# Mutating an antibody Fv against UPF0235 protein Ga0061063_1888

The target was UPF0235 protein Ga0061063_1888 from Pseudomonadota.

Target sequence, possibly one domain of the protein: MKTWLAVQDGTLRITLYVQPGARKTELAGEHDGALKIRLAAPPVDGKANAALVLWLAEALGVPRRCVCLVSGERSRNKLLVVDAPITADEVVARLAG

Starting Fv, with heavy chain (HC) and light chain (LC) each numbered sequentially: VH: QVQLQESGPGLVKPSETLSLTCTVSGFSEKSLGDHWVRQAPGKGLEWLGVILDDGSTEYNTPFTSRLTISVDTSKNQFSLKLSSVTAADTAVYYCARQITSTIGHWGQGTLVTVSS VL: EIVLTQSPDFQSVTPKEKVTITCRASQSVGRYLHWYQQKPDQSPKLLIKHANQLLSGIPSRFSGSGSGTDFTLTINSLEAEDAATYYCQQNNSDLWTFGQGTKLEIK

Co-folded model of the target and the binder:
């Protein structure tokens, strides 16, 4: 099981390390057990967070309403929760495969 | 332990405004949406609407002209106003909090009777 | 609006029997269909989310299946405390809807 992914009560918890201000959004391996992402969004709290949520929803093929930022609003270390009909194996395949 | 509790008048006259408040007590995770659902006596559940974490609202079609849902974060409360009520609005009203994509917490419900 | 139609409306059942309740959506909801239990004078309780994901604390005799328009709630080996009304609910659209309910009584 990946260090950045946990399952709790059918809900997926994804730990991200986010670098805002990139030219394009792309995954960049792992950082201290978190999934590292370079994010094409300005380093302004609300805009970077909104861009991250939308990117993850699209990457996983789930509606935006199924993805929420639970922790790390003002930190590069973010915890996102995905509550959708999608499995941990599918998440790994879409984000790390 | 999060708890939701509905409060407001149990009797409302026809043509007036039904007004309820849901008070959230205890530790609660961030709300993704605060909902109102009602149930007429002997009938099924009817979703009324939601106020989302960004302040936007979505109301069930029959209620779009009569329903207002609002939030007061300083008091940890959200509210329902339903204008121009009739006897058809007699129901148990539930508040509910969405923590994820589904509702995670329900109030106990409060009966509101619309009668002259 | 997505209409959810449950079947049956009412069922009287013997303890330990298997119970099957169906929910049909007027258009596809994918797997964004959820099942609630409501006992008399109580708030609804979420049993199953996303068609088949059983919530923590819910007995394993409950299960769900389906995708698209046709969904099933199954209670394997019914117990007396399962007497309640069961509702399906969809949130595939921003306009949430409930089915009309299925009332189970114990013989």
């Amino acid at each position: 099981m990946k260090t950045w992914l946990a399952v709790q009560d059918g809900t997926l918890r994804i730990t991200l390390y986010v670098q805002p201000g990139a030219r394009k959004t792309e995954l960049a391996g792992e950082h201290d057990g978190a999934l590292k992402i370079r994010l094409a969004a300005p380093p302004v709290d609300g805009k970077a967070n909104a861009a991250l949520v939308l990117w993850l929803a699209e990457a996983l093929g789930v509606p935006r309403r199924c993805v929420c930022l639970v922790s790390g609003e003002r930190s590069r270390n973010k915890l996102l929760v995905v509550d959708a009909p999608i499995t941990a194996d599918e998440v790994v395949a879409r984000l790390a495969g | 332990q999060v708890q939701l509790q509905e409060s407001g008048p149990g009797l409302v006259k026809p043509s007036e405004t039904l007004s309820l408040t849901c008070t959230v007590s205890g530790f609660s995770e961030k709300s993704l949406g605060d909902h109102w659902v009602r149930q007429a006596p002997g009938k099924g559940l009817e979703w009324l609407g939601v106020i989302l974490d960004d302040g936007s609202t979505e109301y069930n079609t029959p209620f779009t002209s009569r329903l207002t849902i609002s939030v007061d974060t300083s008091k940890n409360q959200f509210s329902l106003k339903l204008s121009s009520v009739t006897a058809a609005d007699t129901a148990v009203y539930y508040c509910a909090r969405q923590i994820t994509s589904t509702i995670g917490h329900w109030g106990q419900g409060t009966l509101v009777t619309v009668s002259s | 609006e997505i209409v959810l139609t449950q079947s049956p409306d009412f069922q009287s059942v013997t303890p330990k029997e298997k119970v099957t309740i169906t929910c049909r959506a007027s258009q596809s909801v994918g797997r964004y269909l959820h099942w609630y239990q409501q006992k008399p004078d109580q708030s609804p309780k979420l049993l199953i989310k996303h068609a088949n994901q059983l919530l923590s604390g819910i007995p394993s005799r409950f299960s769900g299946s389906g995708s698209g328009t046709d969904f099933t709630l199954t209670i394997n080996s019914l117990e007396a405390e399962d007497a309640a009304t069961y509702y399906c609910q969809q949130n595939n659209s921003d306009l949430w809807t409930f089915g009309q309910g299925t009332k189970l009584e114990i013989k």

Nothing was measured at the bench, and all structures and effects on binding are a model's predictions.

1. LC R31S/S56T ranked about level with the starting design, which remained the running best. In CDR-L1, serine rested against target P85 as arginine had. In CDR-L2, threonine kept the backbone hydrogen bond to target D9 and added another bond to that residue. Shortening one side chain and adding a bond at the other made no clear net difference.

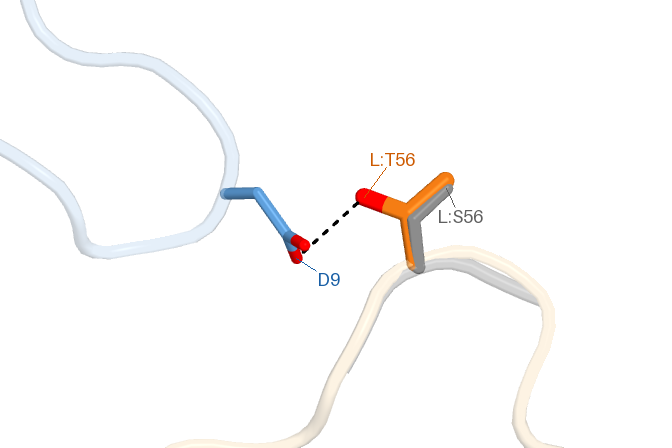
LC S56T beside target D9, with the old side chain in gray, the new one in orange and the target in blue. Each close-up shows one of several predicted models, with close polar atoms joined by dashes; the discussion ignores those that don't recur across predictions.

2. LC Q53Y was predicted to improve binding and became the running best. The CDR-L2 glutamine had hydrogen-bonded to the backbone of target A84. Tyrosine instead lay against target D9 and G10 and bonded to the G10 backbone, while LC K49 lost its packing against target D83. A ring tipped with a hydroxyl may suit this loop, where glycine leaves the backbone accessible, though removing the glutamine could also have mattered.

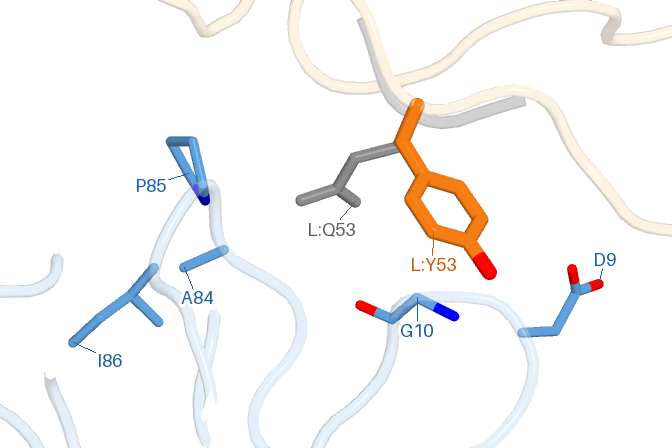
LC Q53Y with target D9, G10, A84, P85 and I86.

3. HC E29Y/D53Q ranked lower than the running best and was dropped. Neither acidic residue had made steady contact with the target. The new CDR-H1 tyrosine hydrogen-bonded to target R13, while the CDR-H2 glutamine found no partner. These contacts did not explain the decline, and neither mutation was tested alone.

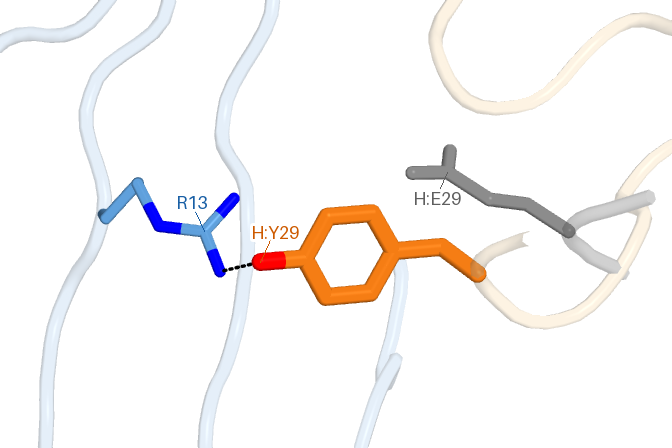
HC E29Y with target R13.

4. LC Y32W was predicted to bind far worse. The CDR-L1 tyrosine had nestled against target P63, C66 and P85, a largely nonpolar patch well suited to an aromatic ring. With tryptophan, the model could not place the antibody reliably. The larger ring may have been a poor fit, but there were no trustworthy new contacts to confirm this.

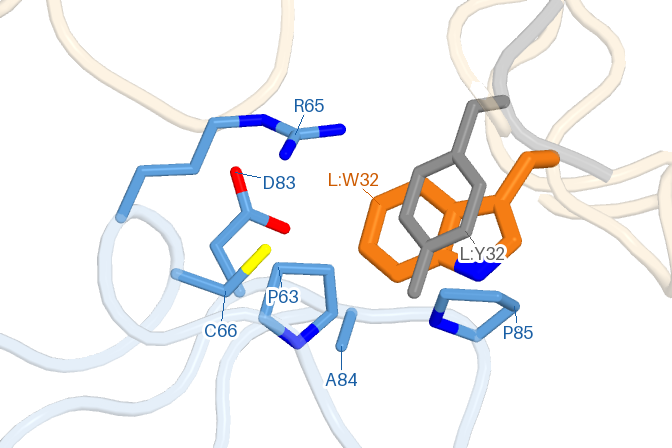
LC Y32W among target residues including P63, C66 and P85.

5. HC I99V left the ranking essentially unchanged and was not kept. This CDR-H3 position had no lasting contact with the target as either isoleucine or valine, which probably explains why trimming a methyl group mattered so little.

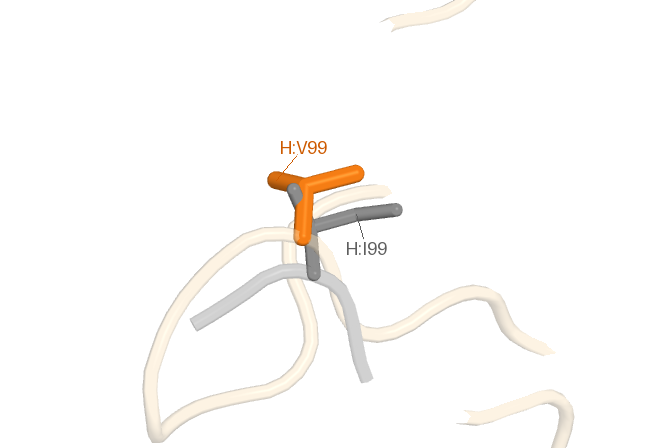
HC I99V, with no target residue near enough to be drawn.

6. LC K49Q was predicted to destabilize the complex severely. Although it sat in the framework, the lysine had bridged two parts of the target, bonding to the D9 backbone and touching G10 while forming a salt bridge with D83. The mutant gave no dependable binding geometry. Glutamine is shorter and neutral, so the loss of charge and reach between two target aspartates is a likely cause.

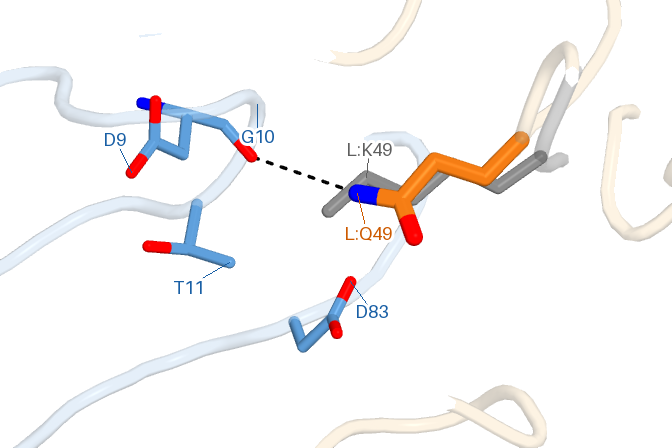
LC K49Q with target D9, G10, T11 and D83.

7. LC Y53N/L55D ranked far lower, and its position on the target was uncertain. In the running best, LC Y53 had covered target D9 and G10, while LC L55 had only grazed D9. The mutant both removed the ring and put a negative charge near an acidic target residue. Repulsion was plausible, but this pair alone could not separate the two effects.

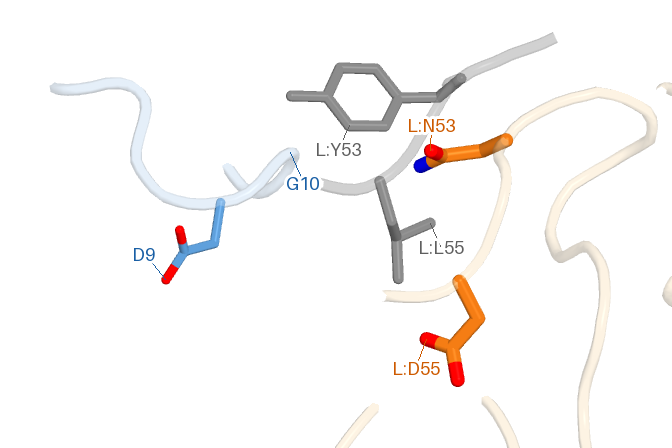
LC Y53N/L55D with target D9 and G10.

8. With LC N52T, predicted binding stayed about the same, and the running best stood. Neither asparagine nor threonine engaged the target steadily from this CDR-L2 position. A salt bridge appeared elsewhere, between HC K30 and target E73, but brought no evident benefit.

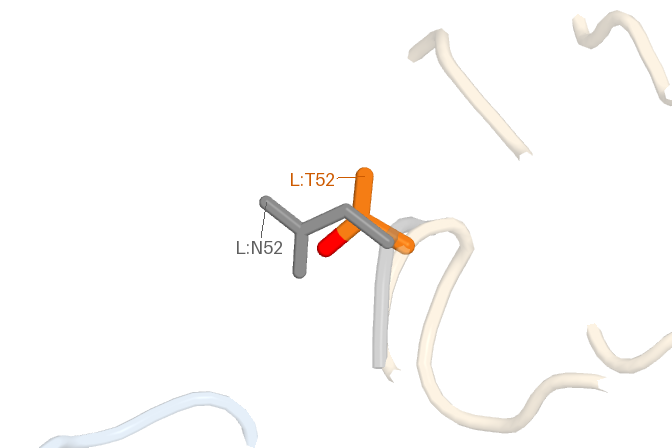
LC N52T, with no target residue within drawing distance.

9. LC S56M ranked alongside the running best and was not adopted. Methionine preserved the backbone hydrogen bond to target D9 and added some packing against it. Because that bond came from the antibody's main chain, the side chain could apparently vary, as the earlier threonine had also suggested.

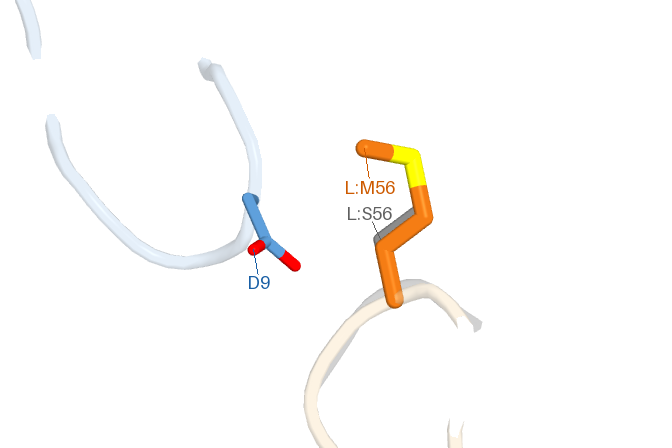
LC S56M with target D9.

10. HC T100R/T102R was predicted to impair binding. In CDR-H3, T100 had touched target T11 and D83 and hydrogen-bonded to D83; arginine lay against target V81 and D83 without that bond. HC T102 had only brushed D83, whereas its replacement formed a salt bridge. Meanwhile, HC S101 lost its backbone bond to D83, and HC L32 came away from target C68. Two long side chains may have disturbed the fit by more than a salt bridge could repay.

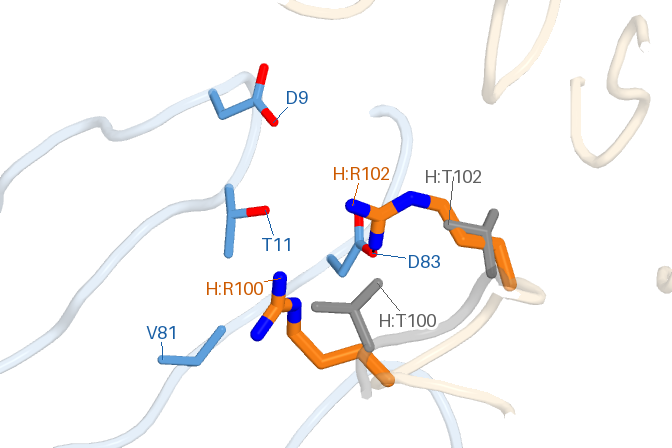
HC T100R/T102R with target D9, T11, V81 and D83.

11. HC S101E/G104L ranked higher and joined LC Q53Y in the running best. The serine's contacts had all been with target D83. Glutamate kept the packing and its own backbone bond there, gave up the other hydrogen bonds, and extended to target R65 and C66 in a helix. HC T102 now packed against D83 and hydrogen-bonded to it, including through its backbone, while LC R31 lost a bond to the target P85 backbone. The broader CDR-H3 contact may have outweighed placing glutamate near the like-charged D83. HC position 104 made no steady contact before or after, but an indirect contribution from leucine could not be excluded.

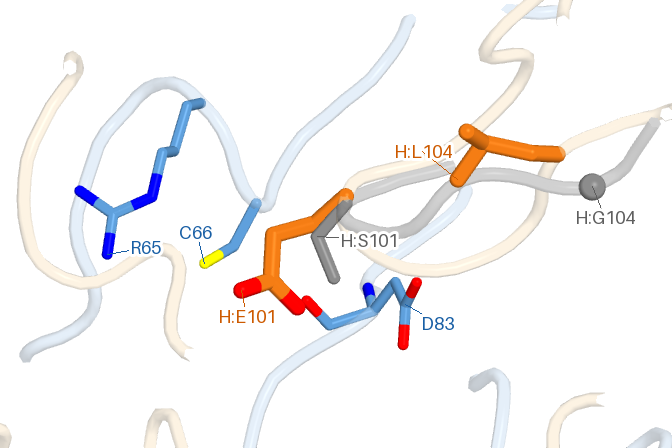
HC S101E/G104L with target R65, C66 and D83.

12. LC H50F was predicted to bind about as well as the new running best and was not carried forward. Phenylalanine covered target D83, A84 and P85 just as the CDR-L2 histidine had, suggesting that a compact flat ring mattered more than its nitrogens. HC E101 also exchanged its closeness to D83 for a salt bridge with target R65, with no net gain.

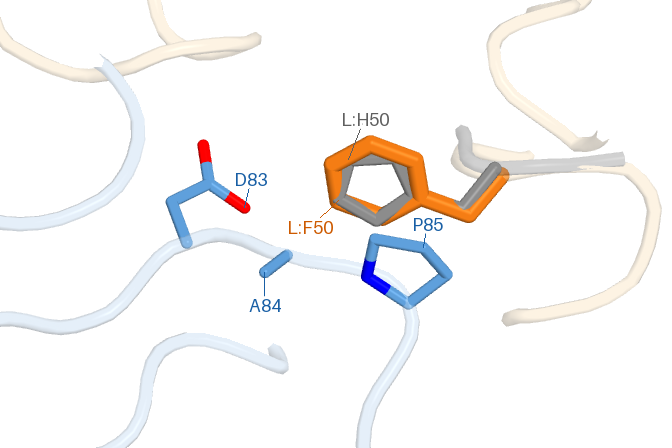
LC H50F with target D83, A84 and P85.

13. LC Y32M/S56A was predicted to bind worse. Methionine retained the contact with target P85 but lost those that tyrosine had made with P63 and C66. Alanine still formed the backbone bond to target D9. The reduced packing at LC position 32 was therefore the likelier cause, although the mutations were not tested separately.

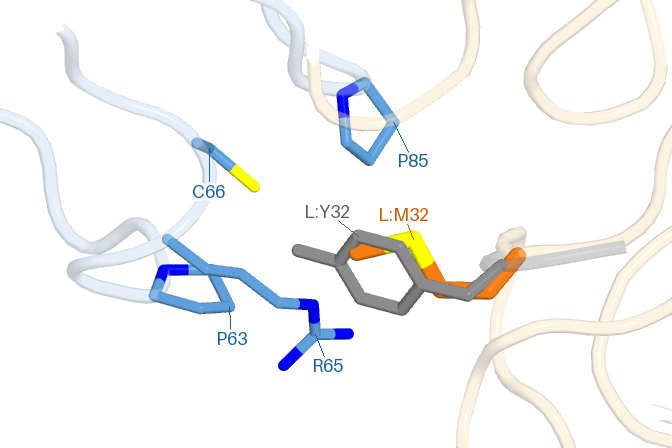
LC Y32M with target P63, R65, C66 and P85.

14. HC E101D/LC Y53L made little difference to the ranking, so the running best was retained. Aspartate kept the packing against target C66 and D83 and the backbone bond to D83, and formed a salt bridge with target R65. Leucine lost the tyrosine's hold on target D9 and G10. Either the two effects offset each other, or the tyrosine's contacts mattered little in this background.

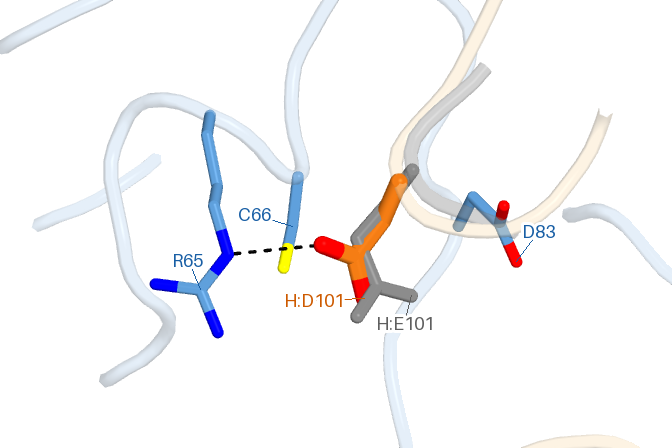
HC E101D with target R65, C66 and D83.

15. LC H50M ranked lower. Like histidine, methionine touched target D83, A84 and P85. HC E101 again paired with target R65 and was no longer close to the D83 charge, and LC S56 gained a hydrogen bond to target D9. The contacts alone did not explain the loss, but a flexible chain may fill this site less well than a ring.

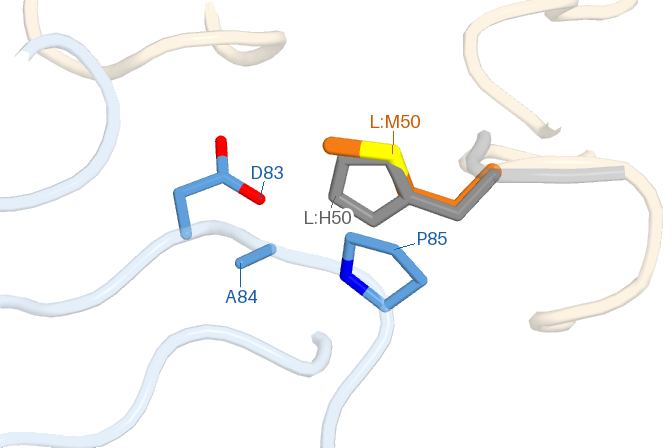
LC H50M with target D83, A84 and P85.

16. LC H50W was predicted to destabilize the complex. Tryptophan kept the histidine's packing and added hydrogen bonds to target D83 and the A84 backbone, and HC E101 bridged to target R65. However, LC Y32 lost contact with target P63. The bulkier ring may have crowded that neighboring tyrosine, which would fit with the smaller phenylalanine being tolerated.

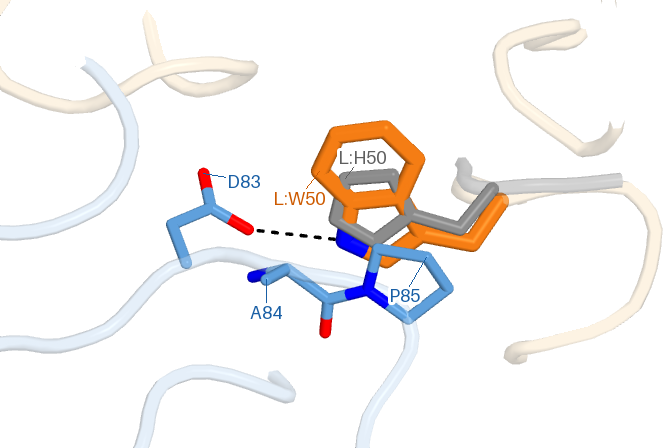
LC H50W with target D83, A84 and P85.

17. LC Y32N/N92Y was predicted to impair binding greatly. Where tyrosine had spanned target P63, C66 and P85, asparagine scarcely reached P85. In CDR-L3, position 92 only skimmed target R65 with either side chain. The salt bridge from HC E101 to R65 appeared here too, without rescuing the mutant. Losing the ring at LC position 32 was the probable cause, in keeping with the other replacements there.

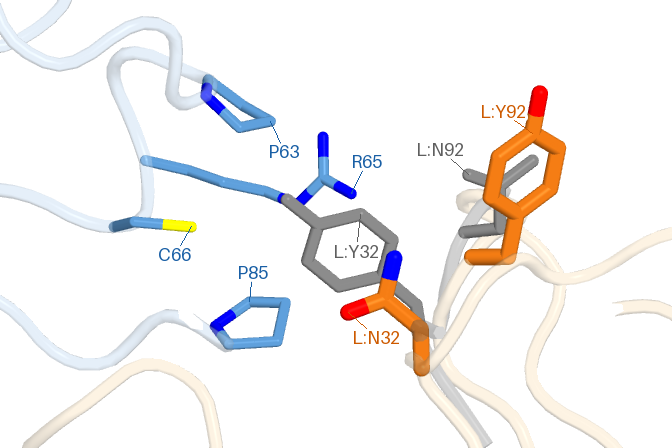
LC Y32N/N92Y with target P63, R65, C66 and P85.

18. HC L32I/LC Y53N ranked about the same as the running best and did not replace it. Isoleucine preserved the CDR-H1 contact with target C68, asparagine lost the contacts with target D9 and G10, and HC E101 gained the bridge to target R65. Tolerance of LC Y53N here pointed to LC L55D as the main problem in mutant 7, though the backgrounds and partner mutations differed.

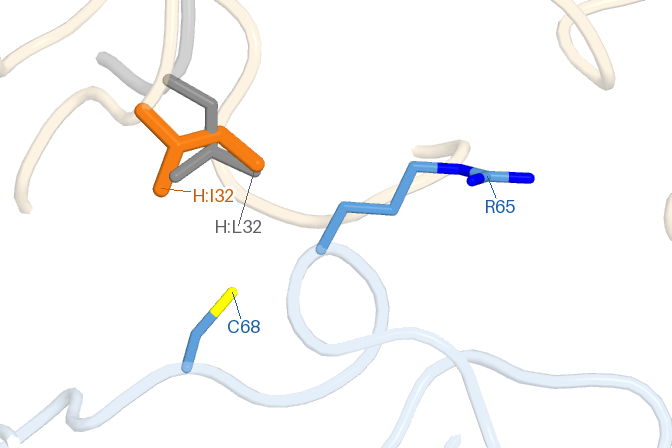
HC L32I with target R65 and C68.

The overall best was mutant 11, carrying HC S101E/G104L and LC Q53Y. It ranked far higher than the starting design, and its interface was predicted with moderate confidence.

Final sequence: VH: QVQLQESGPGLVKPSETLSLTCTVSGFSEKSLGDHWVRQAPGKGLEWLGVILDDGSTEYNTPFTSRLTISVDTSKNQFSLKLSSVTAADTAVYYCARQITETILHWGQGTLVTVSS VL: EIVLTQSPDFQSVTPKEKVTITCRASQSVGRYLHWYQQKPDQSPKLLIKHANYLLSGIPSRFSGSGSGTDFTLTINSLEAEDAATYYCQQNNSDLWTFGQGTKLEIK

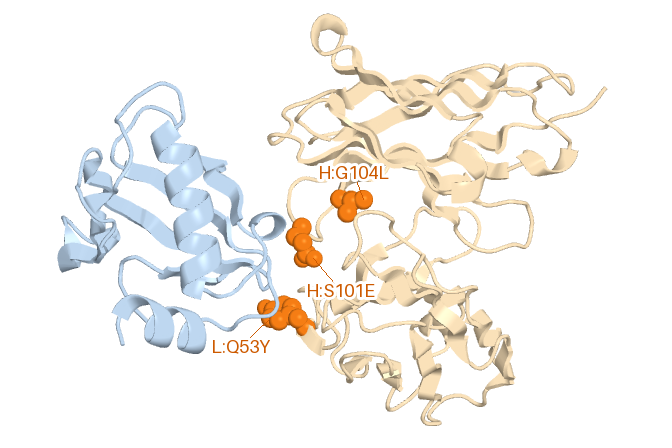
The whole final complex, with the target in pale blue, the antibody in pale orange and side chains that differ from the start as orange spheres.

The predictions favored a binder that surrounded target D83 with well-placed partners. LC K49 supplied the positive charge, while HC T100, E101 and T102 supplied packing and hydrogen bonds. Small hydroxyl side chains at HC positions 100 and 102 were preferred to a pair of arginines. An acidic residue at HC position 101, reaching target R65 and C66, was favored together with HC L104, although gaining a salt bridge to R65 never came with a higher rank.

On the neighboring patch of target P63, C66, A84 and P85, the predictions favored rings of a particular size: tyrosine at LC position 32, and histidine or phenylalanine at LC position 50. Beside target D9 and G10, tyrosine at LC position 53 outranked glutamine, but proved replaceable in later double mutants. LC position 56 bonded through its backbone and accepted different side chains, and either leucine or isoleucine at HC position 32 covered target C68.

The changes to avoid, by these predictions, were neutralizing LC K49, enlarging or removing the rings at LC positions 32 and 50, crowding CDR-H3 with arginines and, probably, placing an acid at LC position 55 near target D9. Extra hydrogen bonds or salt bridges did not make up for disturbed packing.